# Fitting a minibinder to a bacterial helicase-like domain

The target was a bacterial DNA2/NAM7 helicase-like C-terminal domain-containing protein, possibly represented here by a single domain.

Target sequence: MVSAKLPKSSAIRDVLGPSTWSHVEGSGEDKWCQEEGDEVLRMLRKLKQMSVSPDLYVITPFVIVADRLRQTIRESDVLRGWVSEDEWHWINKRIGTVHTAQGREAEAVILVLGAPHQTQTGARGWAGARPNLLNVAVTRAKEAIYVIGNRQLWREAGFFRELDRRLP

Starting sequence of the 81-residue binder: SEEDFEEAEALVEETYASFSDSELEAIFGKSGSKAAQKKLIQIEEILDKAYATGMPKKKARKEIKKKVEEAKEILKEEKKQ

Predicted structure:
């Protein structure tokens, strides 16, 4: 955790609230869940509406989910008029798998789980067995982490049991 | 560097794509193979090093391929039981 010398509120945290795991049910192709994408857009639009700079990463265990997130955000035009850098550059820099955030920090992290179907226990097991996946996701968020996904299914997957215990 | 990040992402995709959904279920499902899980943990360690330290990517890819084949061999042997 990185902190200033004085207590301070995070602009993102002030708008989106404390760290949490938002349970999202839904369906989609492969490991993608459209409802999870919709929640990410809702969060970004809220920050934009409040004129809060999006100093955050949107990360996921799965490359196919990362690709769909980039597509969803690009097609939504949410970044237009909001980010100071080129929109395509922001998307490529800030959205990806957990390796995208390796060695870097942001005010917040949005962790999009994917794999929303009961038959995808293997995919969730892969993600939950990775010893550094959650550690990277948590340590890159200076102020807050927002987990989005099927909490009932993912709480059974390896290290995600501990994440479930820690988040409200 | 950006080249290192792109290569690490490619290695993650290649490794995940190396296993079918049924193989992943055999590894991590209800009665999943602990021996195969150990191989996948070793693969994740290689992937993390490739990103964090700039490990030679050709070497990382070779080691990952070996671990993938070992994991698949373990699954085959266990299925014969």
């Amino acid at each position: 955790m990185v902190s200033a010398k004085l207590p301070k509120s995070s602009a993102i945290r002030d708008v989106l609230g404390p760290s949490t795991w938002s349970h999202v049910e839904g369906s989609g192709e492969d490991k993608w869940c459209q409802e999870e994408g919709d929640e990410v857009l809702r969060m970004l639009r809220k920050l934009k509406q409040m004129s809060v700079s999006p100093d955050l990463y949107v990360i996921t265990p799965f490359v196919i989910v990362a690709d769909r997130l980039r597509q969803t955000i690009r097609e939504s035009d949410v970044l237009r008029g909001w980010v100071s850098e080129d929109e395509w550059h922001w998307i490529n820099k800030r959205i990806g798998t957990v390796h995208t955030a390796q060695g870097r920090e942001a005010e917040a992290v949005i962790l999009v789980l994917g794999a929303p179907h009961q038959t995808q226990t293997g995919a969730r097991g892969w993600a939950g067995a990775r010893p550094n996946l959650l550690n990277v996701a948590v340590t890159r968020a200076k102020e807050a982490i927002y987990v989005i996904g099927n909490r009932q299914l993912w709480r059974e997957a390896g290290f995600f049991r501990e994440l479930d215990r820690r988040l409200p | 560097s950006e080249e290192d990040f792109e290569e690490a992402e490619a290695l993650v995709e290649e490794t995940y794509a190396s296993f079918s959904d049924s193989e992943l279920e055999a590894i991590f499902g209800k009665s999943g193979s602990k021996a195969a899980q150990k191989k996948l943990i070793q693969i994740e360690e290689i992937l993390d090093k490739a990103y964090a330290t700039g490990m030679p990517k050709k070497k990382a890819r070779k080691e990952i391929k070996k671990k993938v084949e070992e994991a698949k061999e373990i699954l085959k042997e266990e299925k014969k039981q």

The site comprised target helix residues, including V63, D67, H99 and G122 to W126, and loop residues such as K31, F62, T97 and R130. All structures and outcomes below were computed, and experiments might show otherwise. Each step altered the best design so far, beginning with a binder that the model could not place reliably.

## Step 1: D48S

D48, in the binder's third helix, had no assignable contacts and became serine. Predicted engagement of the target was essentially unchanged. The binder's position remained uncertain, and the starting design was retained.

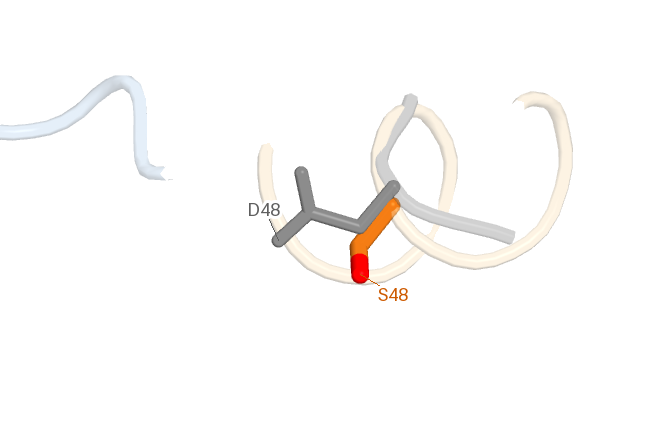
D48S, with the old binder laid onto the new pose and no target residue near enough to draw; close-ups show old side chains in gray, new ones in orange and target residues in blue. The close-ups each come from a single predicted structure, whose polar contacts are dashed; the text follows the consensus of the predictions, so the two can differ.

## Step 2: D21Q and F28S

These substitutions removed a charge and an aromatic ring from the second helix, neither with a known partner. Predicted affinity went down, and both were discarded. With no reliable pose, contacts could not explain the loss.

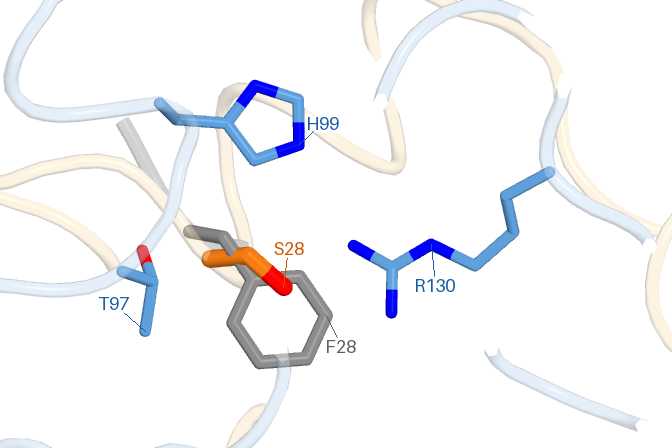
F28S, with the old binder laid onto the new pose, beside target T97, H99 and R130.

## Step 3: E25N

E25, also in the second helix and without defined contacts, became a shorter, neutral asparagine. In the model, this greatly boosted binding, and it was carried forward. N25 hydrogen-bonded to the backbone of target T119 and G122. An amide can both donate and accept hydrogen bonds, which probably helped fix the binder in place.

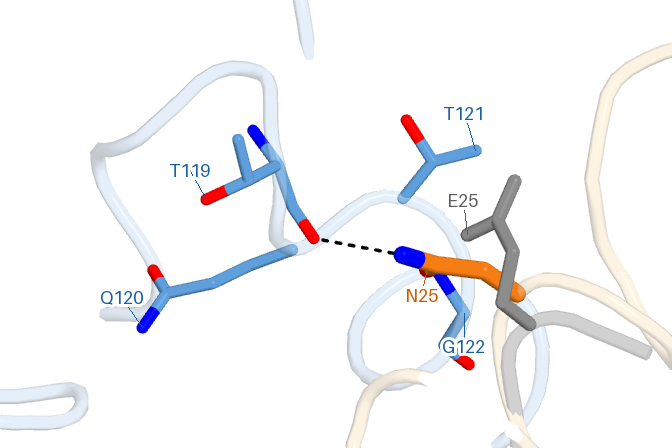
E25N beside target T119, Q120, T121 and G122.

## Step 4: T15A and K49E

T15, in the first helix, rested on target W126, while K49, in the third, had no consistent partner. The pair destabilized the modelled complex and was dropped. Neither new residue held a contact. Binder V12 reached target W126, but F19 and L24 left it, and binder D21 lost its salt bridge to target K31. These losses may have outweighed the gains.

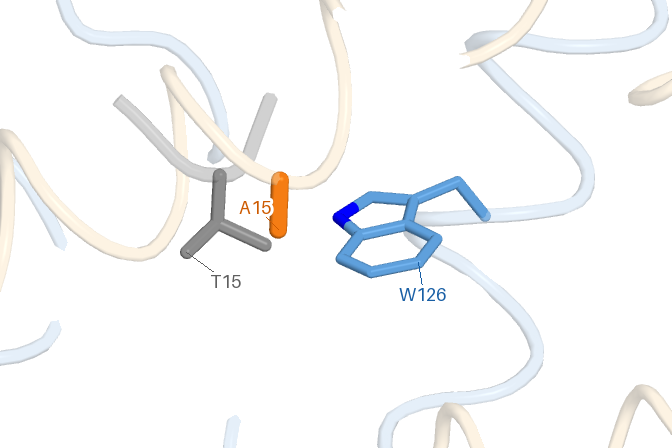
T15A beside target W126.

## Step 5: E13K and Y16F

In the first helix, E13 lay against target V63, while Y16 touched target W126 and hydrogen-bonded to R130. With both substitutions in place, predicted binding was weaker, so neither was kept. K13 formed a salt bridge with target D67, and F16 packed against target F62 and W126. Losing the tyrosine hydroxyl, and its hydrogen bond, may have cost more than the salt bridge supplied.

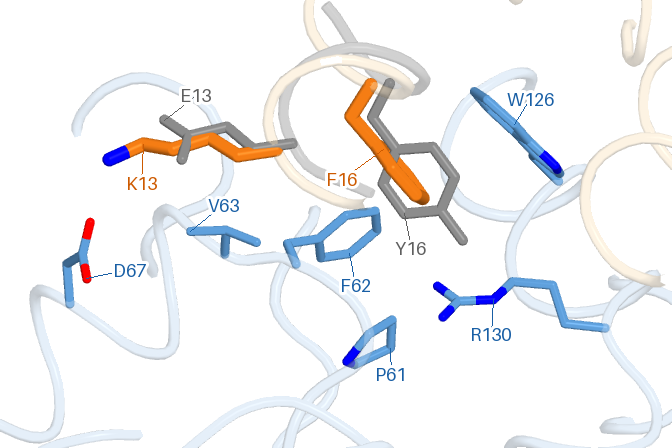
Y16F and E13K among target P61, F62, V63, D67, W126 and R130.

## Step 6: V12P and L40M

V12, in the first helix, grazed target H99, and L40, in the third, met target W126. The computed strength of binding shrank, and the variant was set aside. P12 and M40 packed against those same partners. Proline lacks the backbone NH that a helix needs, so helix strain was a plausible cause.

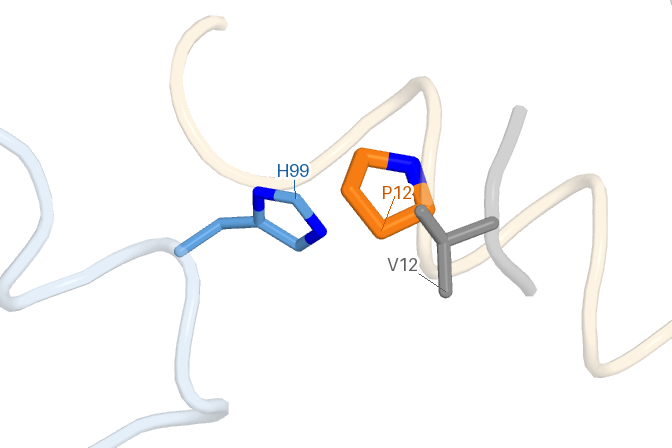
V12P beside target H99.

## Step 7: L40I and E44M

Both third-helix residues touched target W126; E44 also hydrogen-bonded to it and formed a salt bridge with target R130. Predicted engagement intensified sharply, and this became the best design so far.

I40 stayed on target W126, while M44 lay across W126, A129 and R130. The binder shifted, bringing F5, E9 and V12 against target Q102, H99 and R130, respectively. Flexible, nonpolar methionine may have suited the tryptophan ring and arginine's hydrocarbon stem, although neither substitution was tested alone.

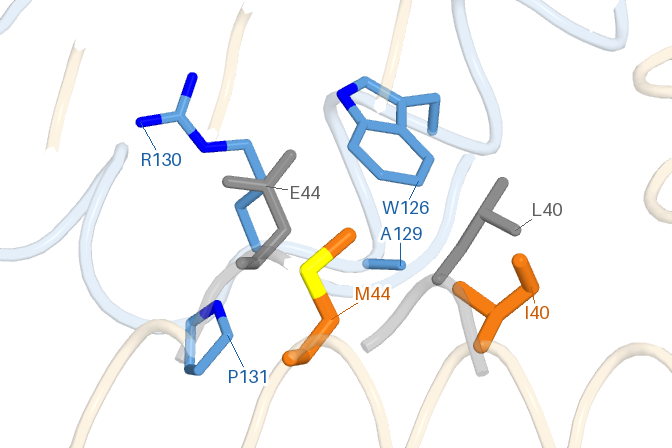
E44M and L40I near target W126, A129, R130 and P131.

## Step 8: E9K and L24Q

E9, in the first helix, touched target H99 and formed a salt bridge with R130; L24, in the second, covered target G122. Predicted affinity fell steeply, and the pair was rejected. The binder no longer had a dependable pose. Placing lysine near arginine and making a nonpolar contact polar could both have contributed.

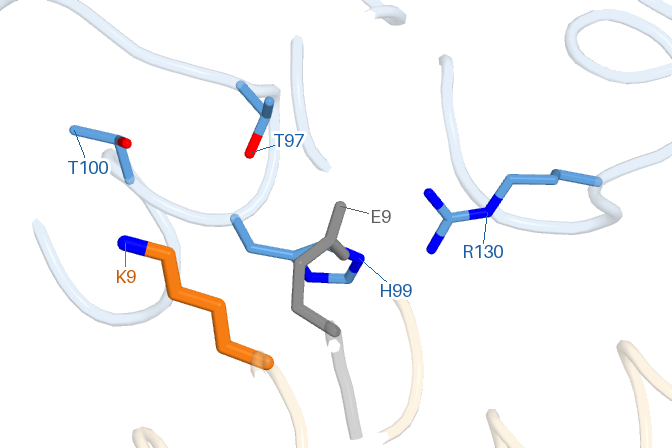
E9K near target T97, H99, T100 and R130.

## Step 9: Y16Q

Binder Y16 now lay against target K31, F62 and W126. Replacing it with glutamine appeared to compromise modelled binding, and the tyrosine was retained. Q16 hydrogen-bonded to the backbone of target P61 and V63 and still touched F62 and W126. However, the pose shifted, bringing binder E13 near the like-charged target D67. The new bonds perhaps failed to repay this repulsion and the lost ring.

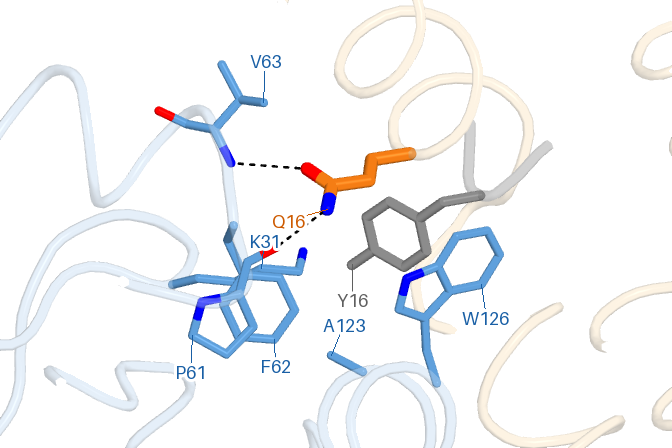
Y16Q among target K31, P61, F62, V63, A123 and W126.

## Step 10: E13K and L47I

E13 rested on target V63, whereas L47, in the third helix, had no persistent contact. The pair severely destabilized the predicted complex and was discarded. K13 still touched target V63 and I47 had no partner, so the contacts left the loss unexplained.

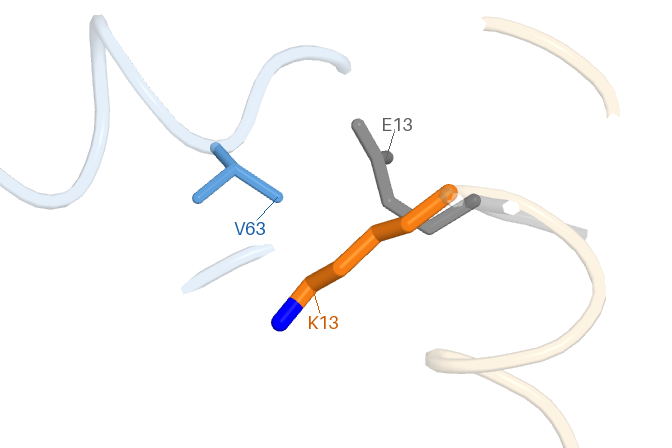
E13K beside target V63.

## Step 11: V12L and Y16Q

Binder V12 touched target R130, and Y16, one turn along, touched target K31, F62 and W126. With both replaced, predicted binding was stronger, and both substitutions were carried forward.

The pose shifted, and L12 reached target V63, T97 and W126, while Q16 made the same backbone hydrogen bonds as in step 9. Only V12L distinguished the two variants, so leucine made the difference in this setting. Its longer side chain probably supplied packing that glutamine alone lacked.

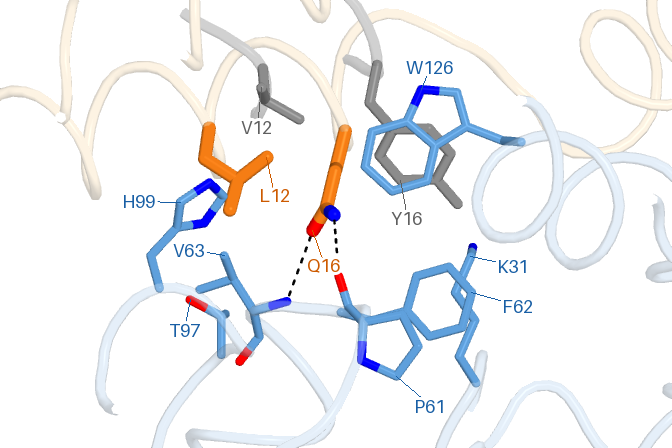
Y16Q and V12L among target K31, P61, F62, V63, T97, H99 and W126.

## Step 12: K30P and L47I

Neither K30, in a binder loop, nor L47 had a lasting target contact. The computed strength of binding stayed about level, and the pair was not adopted. P30 only brushed target T121, I47 remained unengaged, and binder Y51 gained a hydrogen bond to target T97. A loop probably accommodated proline more readily than a helix would.

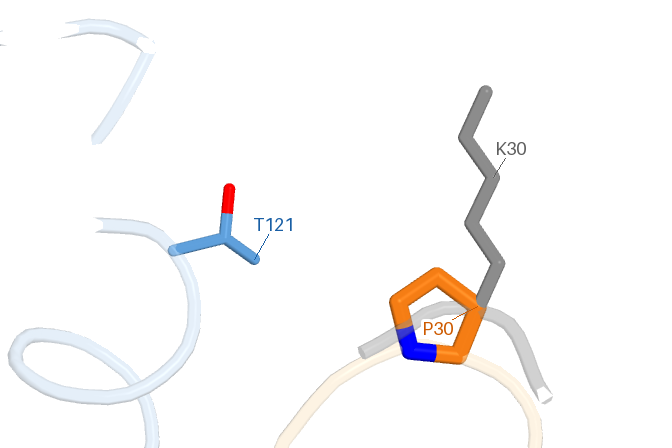
K30P beside target T121.

## Step 13: Q16N and F28W

Binder Q16 bonded to the target backbone, and F28 covered target G122, G125, W126 and A129. Predicted engagement waned drastically, so neither substitution was kept. W28 covered the same patch, but N16 lost both backbone bonds and its contact with target F62, while binder L12 left target V63 and T97. Asparagine was probably too short, though the bulkier tryptophan may also have interfered.

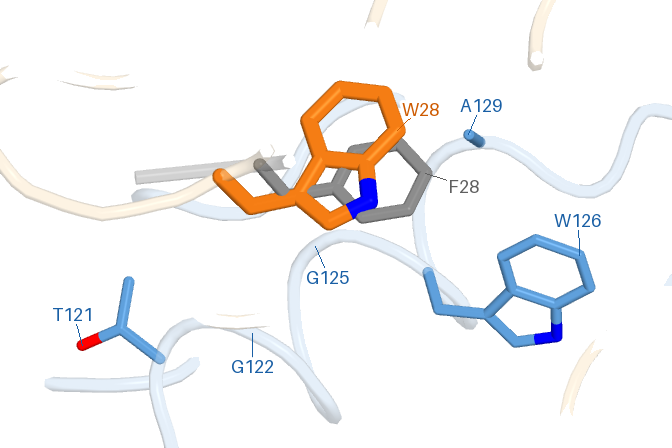
F28W against target T121, G122, G125, W126 and A129.

## Step 14: T15A

Binder T15, by now without a regular partner, became alanine. Predicted affinity stayed about the same, and threonine was retained. Binder A15, F19 and I40 gained contact with target W126 as L12 lost it, apparently an even exchange. This cast some suspicion on K49E in step 4, although the background had changed.

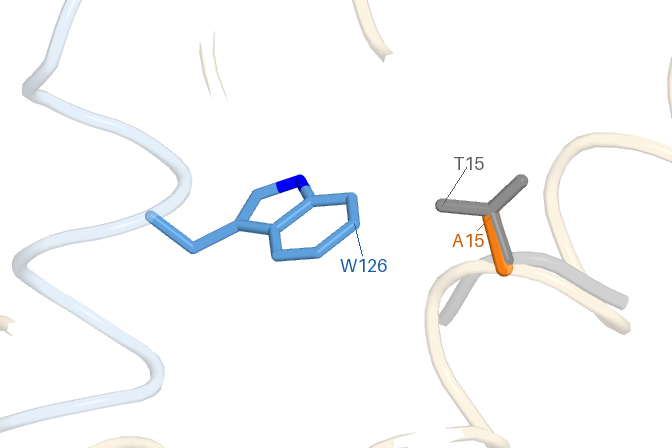
T15A next to target W126.

## Step 15: E13M and M44Y

Binder E13 touched target V63 near the like-charged D67, and M44 lay on target W126 and R130. The substitutions appeared to impair modelled binding and were dropped. M13 removed the charge conflict, and Y44 added a hydrogen bond to the backbone of target W126 and contacts with A129 and P131. Yet binder F5, L24 and I41 each lost a contact, suggesting that the rigid ring may have disturbed the wider fit.

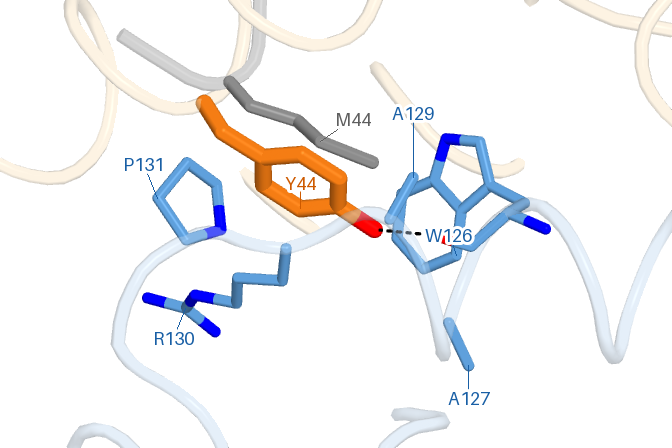
M44Y among target W126, A127, A129, R130 and P131.

## Step 16: L24Q

Binder L24, which covered target G122 and A123, became glutamine. This destabilized the computed complex, and leucine was retained. Q24 touched the same residues, but burying a polar amide against glycine and alanine probably cost hydration without supplying replacement hydrogen bonds.

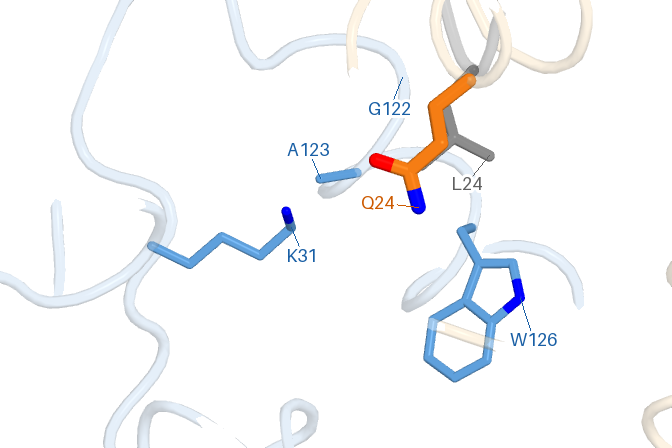
L24Q near target K31, G122, A123 and W126.

## Step 17: F5A and L47I

F5, early in the first helix, lay against target H99 and T100, while L47 still had no steady partner. With both substitutions in place, predicted binding was stronger, and both were kept. Binder A5 and A8 packed against target H99, I47 grazed it, and binder T15 and I40 regained target W126. Removing the ring may have allowed a closer approach, but neither substitution was isolated.

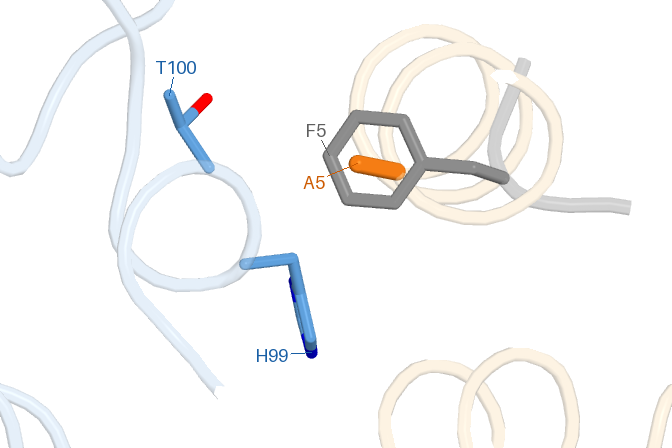
F5A beside target H99 and T100.

## The resulting design

The step 17 variant was the best overall, with a confidently modelled interface and far stronger predicted binding than the start. It carried F5A, V12L, Y16Q, E25N, L40I, E44M and L47I.

Final sequence: SEEDAEEAEALLEETQASFSDSELNAIFGKSGSKAAQKKIIQIMEIIDKAYATGMPKKKARKEIKKKVEEAKEILKEEKKQ

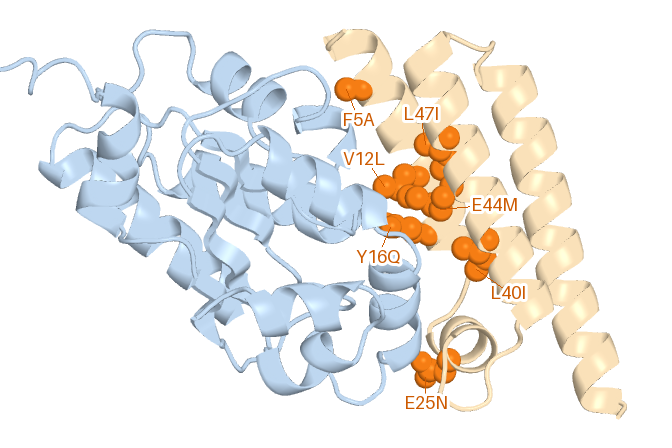
The final complex, with the target in pale blue, the binder in pale orange and side chains differing from the start as orange spheres.

## What this target wants from a binder

The predictions favored nonpolar packing around target W126 and its neighboring glycines, supplied by binder L24, F28, I40 and M44. They also favored two amides bonded to the target backbone: binder N25 at T119 and G122, and binder Q16 at P61 and V63. That glutamine was favored only alongside binder L12, which covered target V63 and T97.

Near target H99, the preferred design had small side chains at binder positions 5 and 8. It also retained salt bridges from binder E9, D21 and D48 to target R70, K31 and R130, respectively, though their individual value was not established.

The predictions argued against glutamine at binder position 24. Less certainly, since these came in pairs, they disfavored lysine at 9 or 13, proline at 12, asparagine at 16, tryptophan at 28 and tyrosine at 44. An added hydrogen bond or salt bridge did not by itself ensure better predicted binding.